The target is a diguanylate cyclase from Rhodospirillales, or possibly a single domain of one, from the enzyme family that makes the bacterial messenger cyclic di-GMP. Its site is a stretch of beta strand flanked by helices and a loop, with both hydrophobic and charged side chains.

Target sequence: MAELLERIGELERLAITDELTGLLNRRGFQAELKRALSSASRYGEQGVLIYIDLDGFKPINDTYGHAAGDEVLRRVAGLLRDNTRDTDYVGRMGGDEFAVLLTRATWEDGLSRTEAMDRLLNASCSNWQGRVIKIGASLGLQAYGSMDDGQELLGRADAAMYQTKRMRADLTGKRAIA

The starting binder is a 66-residue helical minibinder: SRRERILAQIRATKNSANDSQLEIFRVKLRIRAAGEMTEEDRAELERLKDAKARDLARVKRLQAQL

Predicted complex (target, then binder):
């Protein structure tokens, strides 16, 4: 009995956790987001969804190898975990994408914390084999509350991330030509 | 109802401030990519920060009407 319960718990943890960073994986994060939106609808709670995409992550892997990229991902995960509360959720959505859910946060507090996170990530670096790798991140946010529809919220976040990725690609293309 | 109209205005104003903040992040990305802040970048950031500040103030005024 006790051995089966322990194994079930381990399998559940593996199903919702990113092995590299120890953060929630996409599935685990989306489950917590669904719960938060339900609580917002039921109890009038509010919060902020933050989406994070790393700038220049592929070039880091191409230049220094995947082990270096993995260290950058671990460093980012640590920064996010150390700068969120027990009631917040942090996930790695895949590749170089992260998400943070600030629960029971006023819109003003969430906006302030998002600006602080933007400064933190973009002022940080990872140290790998004696080399300093600067971290660059592109953030987006969507506040939510009792009046928000979950599909609409995710759609706005996706649109914002898409626009940022296109801008980054355009800037890289202009530089490559020069 | 009046309350529903005010809540809708608050939501729209928060979305507007959120859009301004997203554009601030995009301007910062352009600055990082360029390695320098131009006069045009500084002016754009000031415009966006002012727009966000006006929206934040409007949200507070609307909330006081509930």
């Amino acid at each position: 009995m006790a051995e089966l319960l322990e194994r079930i718990g381990e399998l559940e943890r593996l199903a919702i956790t990113d092995e590299l960073t120890g953060l929630l994986n996409r599935r685990g994060f989306q489950a917590e987001l669904k719960r938060a939106l339900s609580s917002a609808s039921r109890y009038g709670e509010q919060g902020v969804l933050i989406y994070i995409d790393l700038d220049g992550f592929k070039p880091i892997n191409d230049t220094y190898g995947h082990a270096a990229g993995d260290e950058v991902l671990r460093r980012v995960a640590g920064l996010l975990r150390d700068n969120t509360r027990d009631t917040d959720y942090v996930g790695r959505m895949g590749g170089d994408e992260f998400a943070v859910l600030l629960t029971r946060a006023t819109w003003e507090d969430g906006l302030s914390r998002t600006e602080a996170m933007d400064r933190l990530l973009n002022a940080s670096c990872s140290n790998w084999q004696g080399r300093v790798i600067k971290i660059g991140a592109s953030l987006g946010l969507q506040a939510y509350g009792s009046m928000d529809d979950g599909q609409e919220l995710l759609g706005r976040a996706d649109a914002a991330m898409y626009q940022t990725k296109r801008m980054r690609a355009d800037l890289t293309g202009k530089r490559a030509i020069a | 109802s009046r309350r529903e109209r005010i809540l809708a205005q608050i939501r729209a104003t928060k979305n507007s401030a959120n859009d301004s903040q997203l554009e601030i992040f995009r301007v910062k990305l352009r600055i990082r990519a360029a390695g320098e802040m131009t006069e045009e970048d500084r002016a754009e950031l000031e415009r966006l920060k002012d727009a966000k500040a006006r929206d934040l103030a409007r949200v507070k005024r609307l909330q006081a009407q509930l």

All complexes here are computer models, so every contact and binding outcome is a prediction, not a measurement. Each round mutates the best binder so far, called the reference, and is judged against it.

Round 1 makes Phe25Ile, in the binder's first helix, where the phenylalanine rests against target Thr114, Asp118 and Leu139. Predicted affinity decreases sharply, and no reliable complex emerges. A short, branched side chain probably cannot cover the same surface as a flat ring.

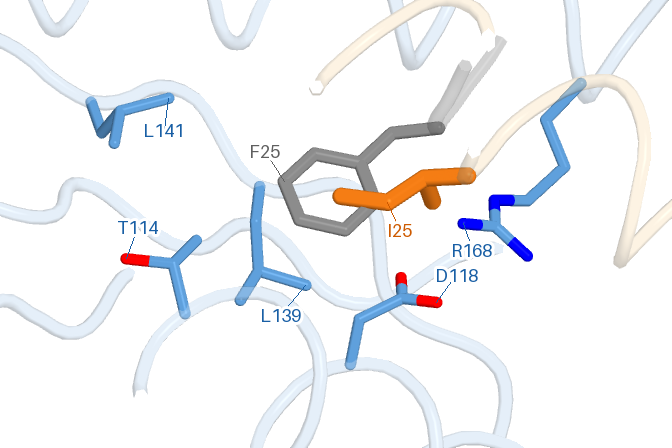
Phe25Ile near target Thr114, Asp118 and Leu139, with the old side chain gray, the new one orange and target residues blue. These views use one predicted model apiece and draw its polar contacts as dashes; the text counts only contacts that most of the models share.

Round 2 tries Arg11Pro. This first-helix arginine forms a salt bridge with target Glu152 and a hydrogen bond to the Met147 backbone. The result is a large decrease in predicted affinity, with the binder's placement uncertain. Proline can make neither interaction and, lacking a backbone NH, may also disrupt the helix.

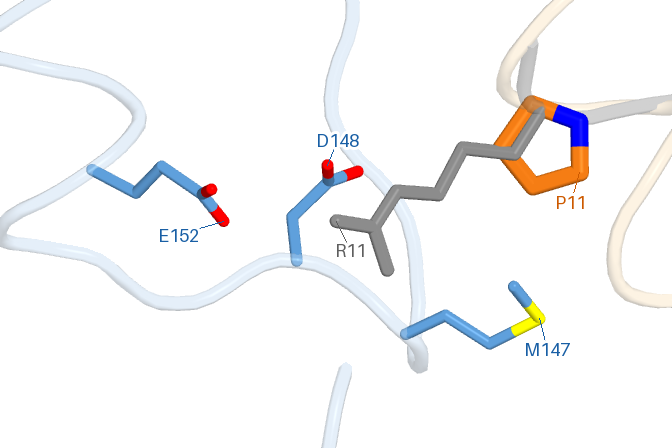
Arg11Pro beside target Met147, Asp148 and Glu152.

Round 3 combines Phe25Leu/Arg30Trp, replacing the ring on target Thr114, Asp118 and Leu139 and a first-helix arginine that leans on target Leu171. Predicted affinity decreases steeply, leaving no dependable model. Either the lost ring or the bulky tryptophan could be responsible.

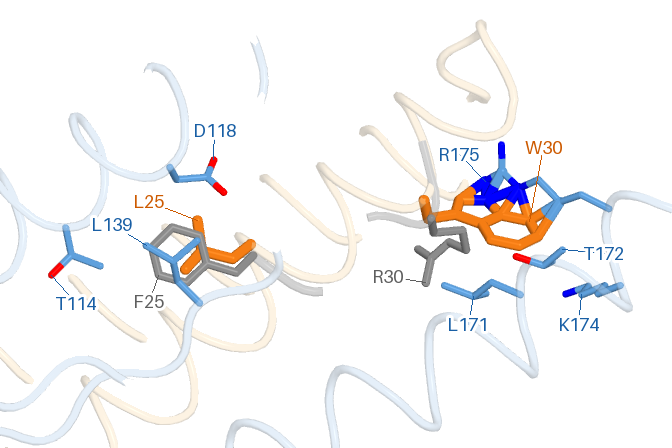
Phe25Leu/Arg30Trp with target Thr114, Asp118, Leu139 and Leu171.

Round 4 is Arg32Trp. Late in the first helix, this arginine pairs with target Asp55 and hydrogen-bonds to Asn122 and the Ala137 backbone. Predicted affinity decreases greatly, and the binder finds no convincing position. A large, neutral ring is presumably a poor substitute in such polar surroundings.

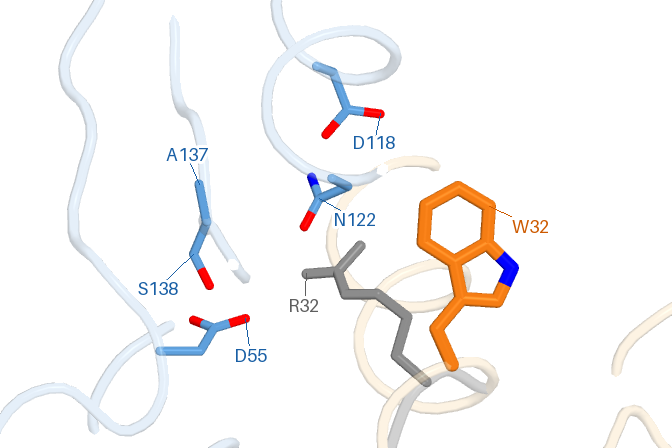
Arg32Trp among target Asp55, Asn122 and Ala137.

Round 5 tests Arg30Ile, at the arginine lying against target Leu171. A large decrease in predicted affinity follows, without a trustworthy complex. The contacts do not explain this, since isoleucine should be a reasonable neighbor for leucine.

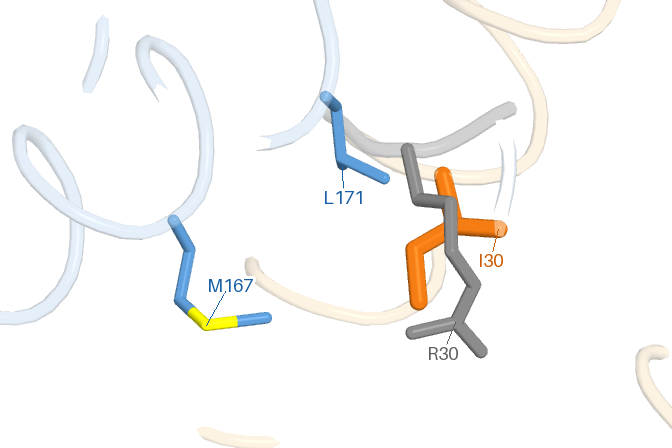
Arg30Ile next to target Met167 and Leu171.

Round 6 makes Arg26Phe. The arginine reaches from the first helix to hydrogen-bond with target Thr164 and the Ala160 backbone, while touching Met167. Predicted affinity decreases sharply, and the binding mode is unresolved. Phenylalanine has no side-chain hydrogen-bond donors, which may account for the loss.

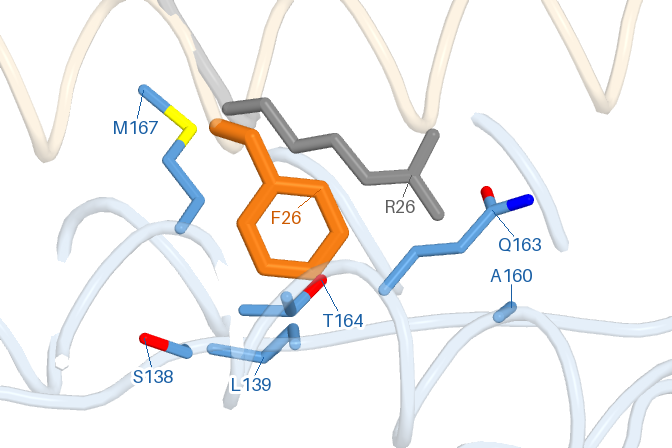
Arg26Phe facing target Ala160, Thr164 and Met167.

Round 7 introduces Gln21Phe, midway along the first helix, where glutamine lies against target Leu111, Glu115 and Leu141. Predicted affinity increases greatly, and this variant becomes the reference. The ring nestles among target Val48, Trp107, Leu111, Leu141 and Ala143, a hydrophobic pocket that likely suits it better than a polar amide. The binder also shifts, changing other contacts: its Lys14 leaves target Trp107 to bond with the Ser146 backbone, and its Asn15 bonds with target Arg156.

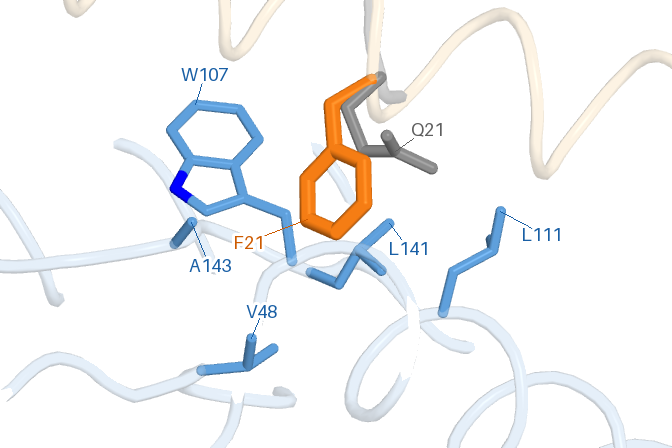
Gln21Phe with target Val48, Trp107, Leu111, Leu141 and Ala143.

Round 8 pairs Asn18Gln/Phe25Tyr. In the first helix, Asn18 now touches target Trp107 and hydrogen-bonds to Gln142 and the Ala143 backbone, while Phe25 spans target Leu111, Thr114, Glu115, Asp118, Leu139 and Leu141. Predicted affinity decreases by a wide margin. Yet both replacements keep those contacts, and tyrosine adds a hydrogen bond to target Asp118. Elsewhere, binder Phe21 loses target Val48, and binder Arg32 approaches the like-charged target Arg168. The larger side chains may disturb the fit, though neither can be blamed individually.

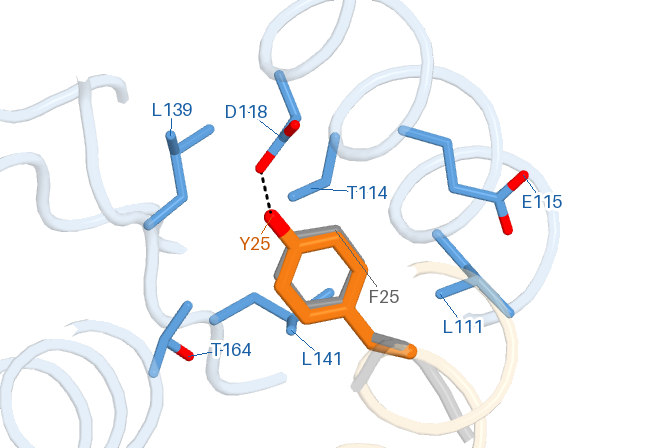
The Phe25Tyr mutation near target Leu111, Thr114, Asp118 and Leu139.

Round 9 makes Asn18Phe/Arg26Ala. The asparagine bonds to target Gln142 and Ala143, and the arginine now bonds to target Gln163 and rests on Met167. Predicted affinity decreases steeply, with no credible complex. Both replacements give up side-chain hydrogen bonding, so either could contribute.

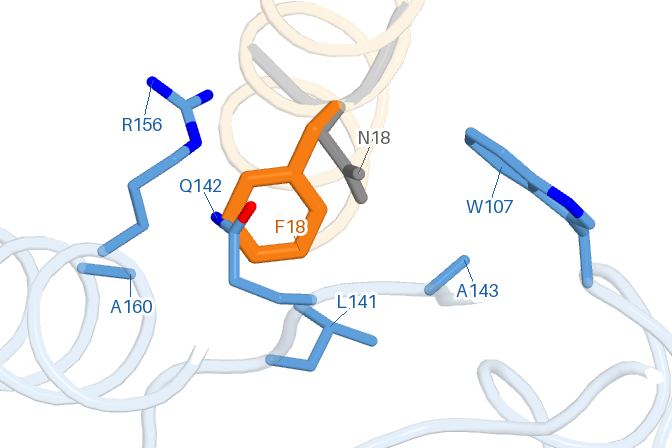
The Asn18Phe mutation beside target Trp107, Gln142 and Ala143.

Round 10 tries Asn18Ile on its own, removing the amide that bonds to target Gln142 and Ala143. There is a large decrease in predicted affinity, and the binder cannot be placed reliably. Isoleucine is similar in size but nonpolar, suggesting that the target's strand needs a hydrogen-bonding partner here.

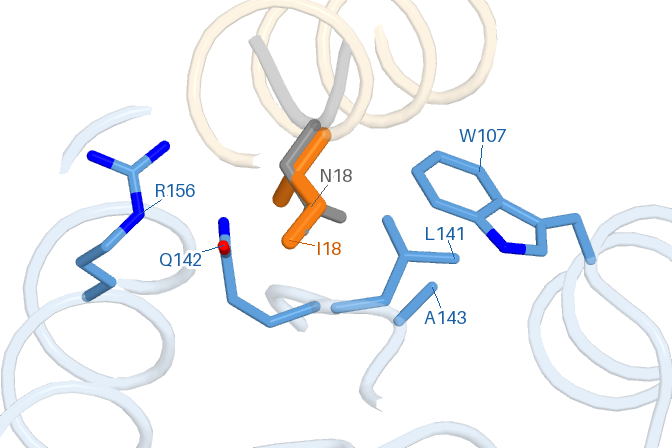
Asn18Ile against target Trp107, Gln142 and Ala143.

Round 11 is Leu22Gln, at a first-helix leucine that touches target Ala160. Predicted affinity increases, and the mutation joins Phe21 in the reference. Glutamine keeps that contact, reaches target Leu141, and hydrogen-bonds to Thr164 and the backbones of Leu141 and Ala160. The gain plausibly comes from satisfying polar groups that leucine could not.

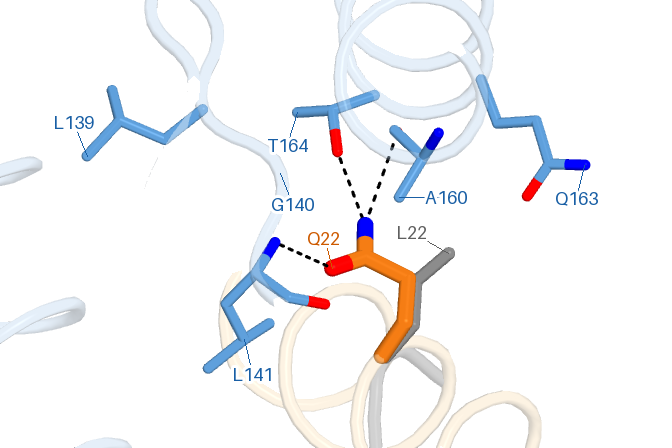
Leu22Gln between target Leu141, Ala160 and Thr164.

Round 12 combines Asn18Ser/Leu29Gln. The asparagine bonds to target Gln142 and Ala143, while the leucine, farther along the same helix, contacts target Asp118 and Met167. Predicted affinity decreases sharply, and the complex is poorly defined. Serine may be too short to reach the strand, or glutamine too polar beside methionine; this pair cannot tell us which.

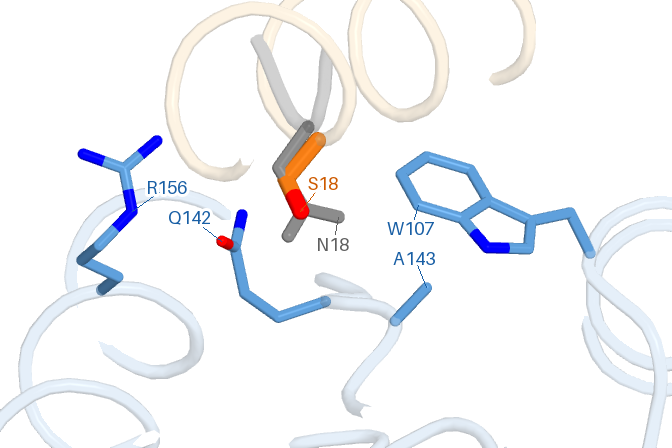
The Asn18Ser mutation near target Trp107, Gln142 and Ala143.

Round 13 tests Asn15Glu, at a first-helix residue that hydrogen-bonds to target Glu152 and Arg156. Predicted affinity is essentially unchanged, so the reference keeps asparagine. Glutamate forms a salt bridge with target Arg156 but drops the bond to Glu152, and binder Gln22 and Arg26 lose hydrogen bonds too. The gains and losses appear to cancel.

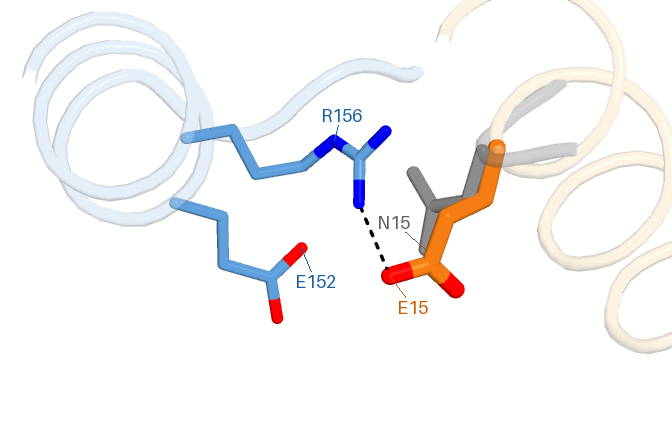
Asn15Glu alongside target Glu152 and Arg156.

Round 14 makes Leu29Phe/Leu66Asp. Leu29 contacts target Asp118 and Met167, and Leu66, at the binder's C-terminus, touches target Met147. Predicted affinity decreases. Phenylalanine keeps the old contacts and adds target Arg168, but aspartate finds no lasting partner, and binder Gln22 loses its hold on target Leu141. Lost hydrophobic contact at the terminus or added bulk at position 29 could be the cause.

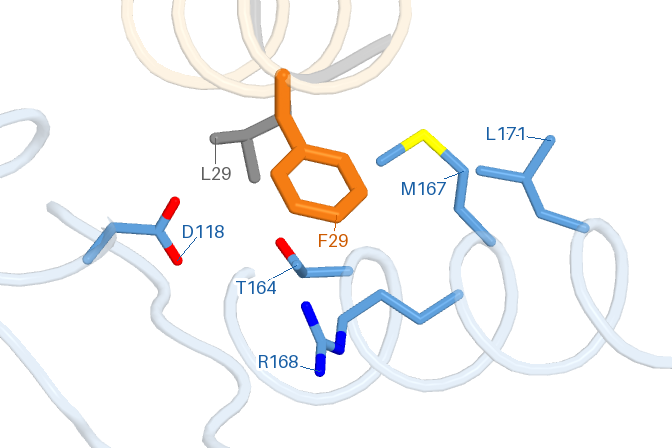
The Leu29Phe mutation with target Asp118, Met167 and Arg168.

Round 15 applies Arg30Ile to the current reference, in which the arginine only grazes target Met167. Predicted affinity holds about level, and the mutation is not kept. Isoleucine settles against that methionine to no evident benefit. The contrast with round 5 suggests that a mutation's effect depends on the rest of the interface, which here may be secure enough to tolerate it.

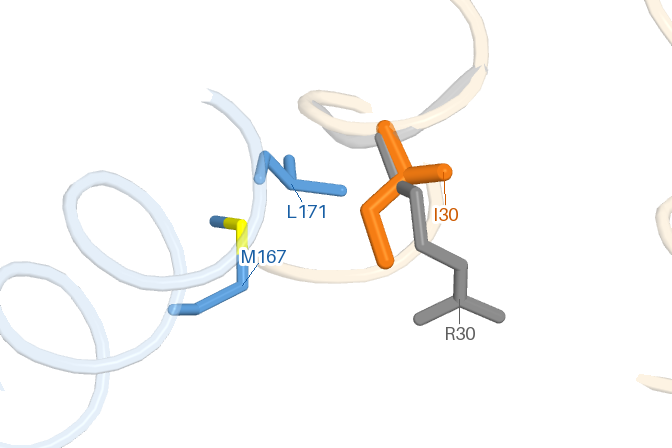
Arg30Ile near target Met167 and Leu171.

Round 16 tries Phe25Ser, removing the ring that stretches from target Leu111, Thr114, Glu115 and Asp118 across to Leu139 and Leu141. Predicted affinity decreases. Serine hydrogen-bonds to the target's Leu139 backbone, and the binder shifts, with its Asn18 gaining hydrogen bonds while its Lys14 loses target Ser146 and Asp148. The new bonds apparently do not repay the lost packing.

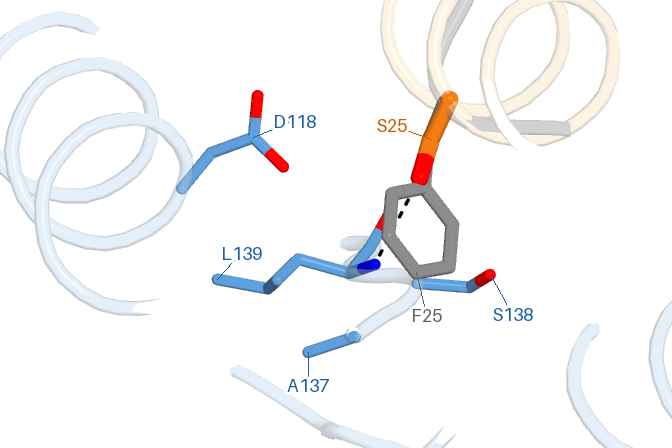
Phe25Ser beside target Asp118, Ser138 and Leu139.

Round 17 pairs Gln22Asn/Leu56Asp. The glutamine bonds to target Leu141, Ala160 and Thr164, and the leucine, in the binder's second helix, lies on target Trp107. Predicted affinity increases, and both mutations enter the reference. Asparagine still touches target Leu141 and Ala160 but bonds only to the Leu141 backbone, while aspartate scarcely reaches Trp107. Meanwhile, binder Ile24 meets that tryptophan, and binder Arg26 takes up a bond to the target's Ala160 backbone. Smaller side chains may let their neighbors settle better, but neither mutation can be credited alone.

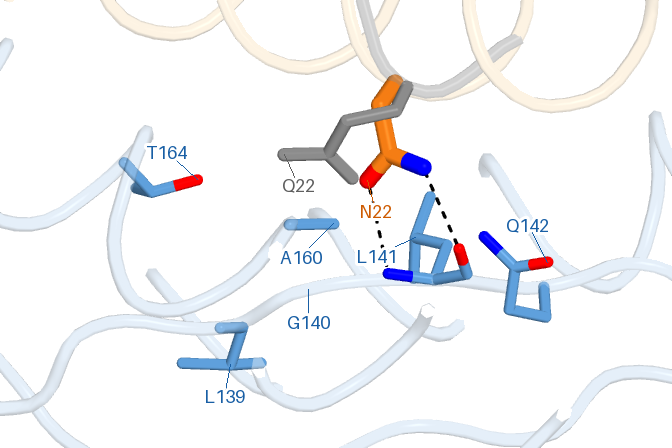
The Gln22Asn mutation with target Leu141, Ala160 and Thr164.

Round 18 is Phe25Thr, where the ring still covers target Leu111, Thr114, Glu115, Asp118, Leu139 and Leu141. Predicted affinity decreases greatly, and no dependable complex forms. Like the other smaller replacements, threonine probably leaves this broad patch uncovered.

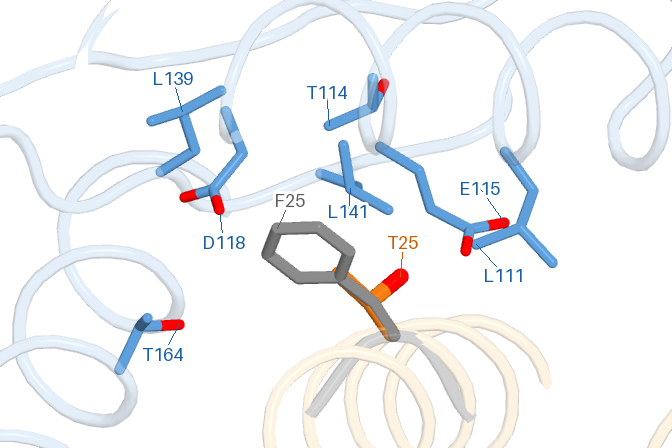
Phe25Thr near target Leu111, Thr114, Leu139 and Leu141.

The best design overall comes from round 17 and differs from the start by Gln21Phe/Leu22Asn/Leu56Asp. Its interface is modeled with confidence, and its predicted affinity is far higher than the starting binder's.

Final sequence: SRRERILAQIRATKNSANDSFNEIFRVKLRIRAAGEMTEEDRAELERLKDAKARDDARVKRLQAQL

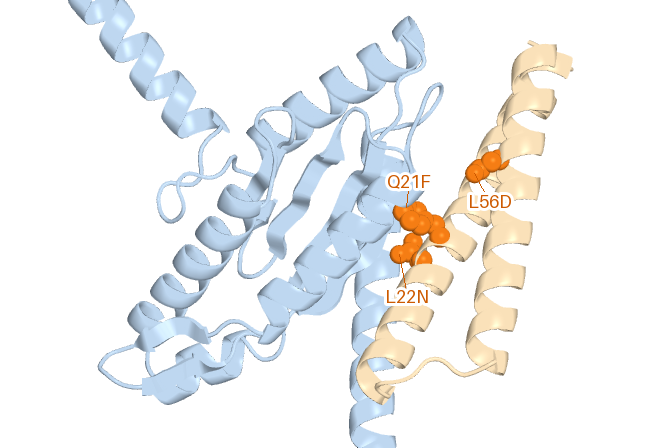
The final complex, with the target pale blue, the binder pale orange and side chains that differ from the start shown as orange spheres.

Against this target, the predictions favor an interface carried mainly by the binder's first helix. Phenylalanine at 21 fills the pocket around target Val48, Trp107, Leu111 and Leu141, and phenylalanine at 25 covers the adjoining patch toward Thr114 and Leu139. Beside these rings, they favor amides that bond to the target's strand: asparagine at 18 for Gln142 and Ala143, and asparagine or glutamine at 22 for Leu141. Arginine at 26 supplies bonds to target Ala160 and Thr164. Around this core, binder Lys14, Lys28 and Arg32 pair with target Asp148, Glu115 and Asp118, respectively, and binder Asp19 with target Arg156.

Positions 15 and 30 tolerate some change once the core is in place, and leucine at 56 is dispensable, at least alongside Asn22. The predictions argue against shrinking the ring at 25, putting proline at 11, or placing hydrophobic side chains at 18, 26 or 32. They also caution that an added hydrogen bond or salt bridge need not help when neighboring contacts are lost with it.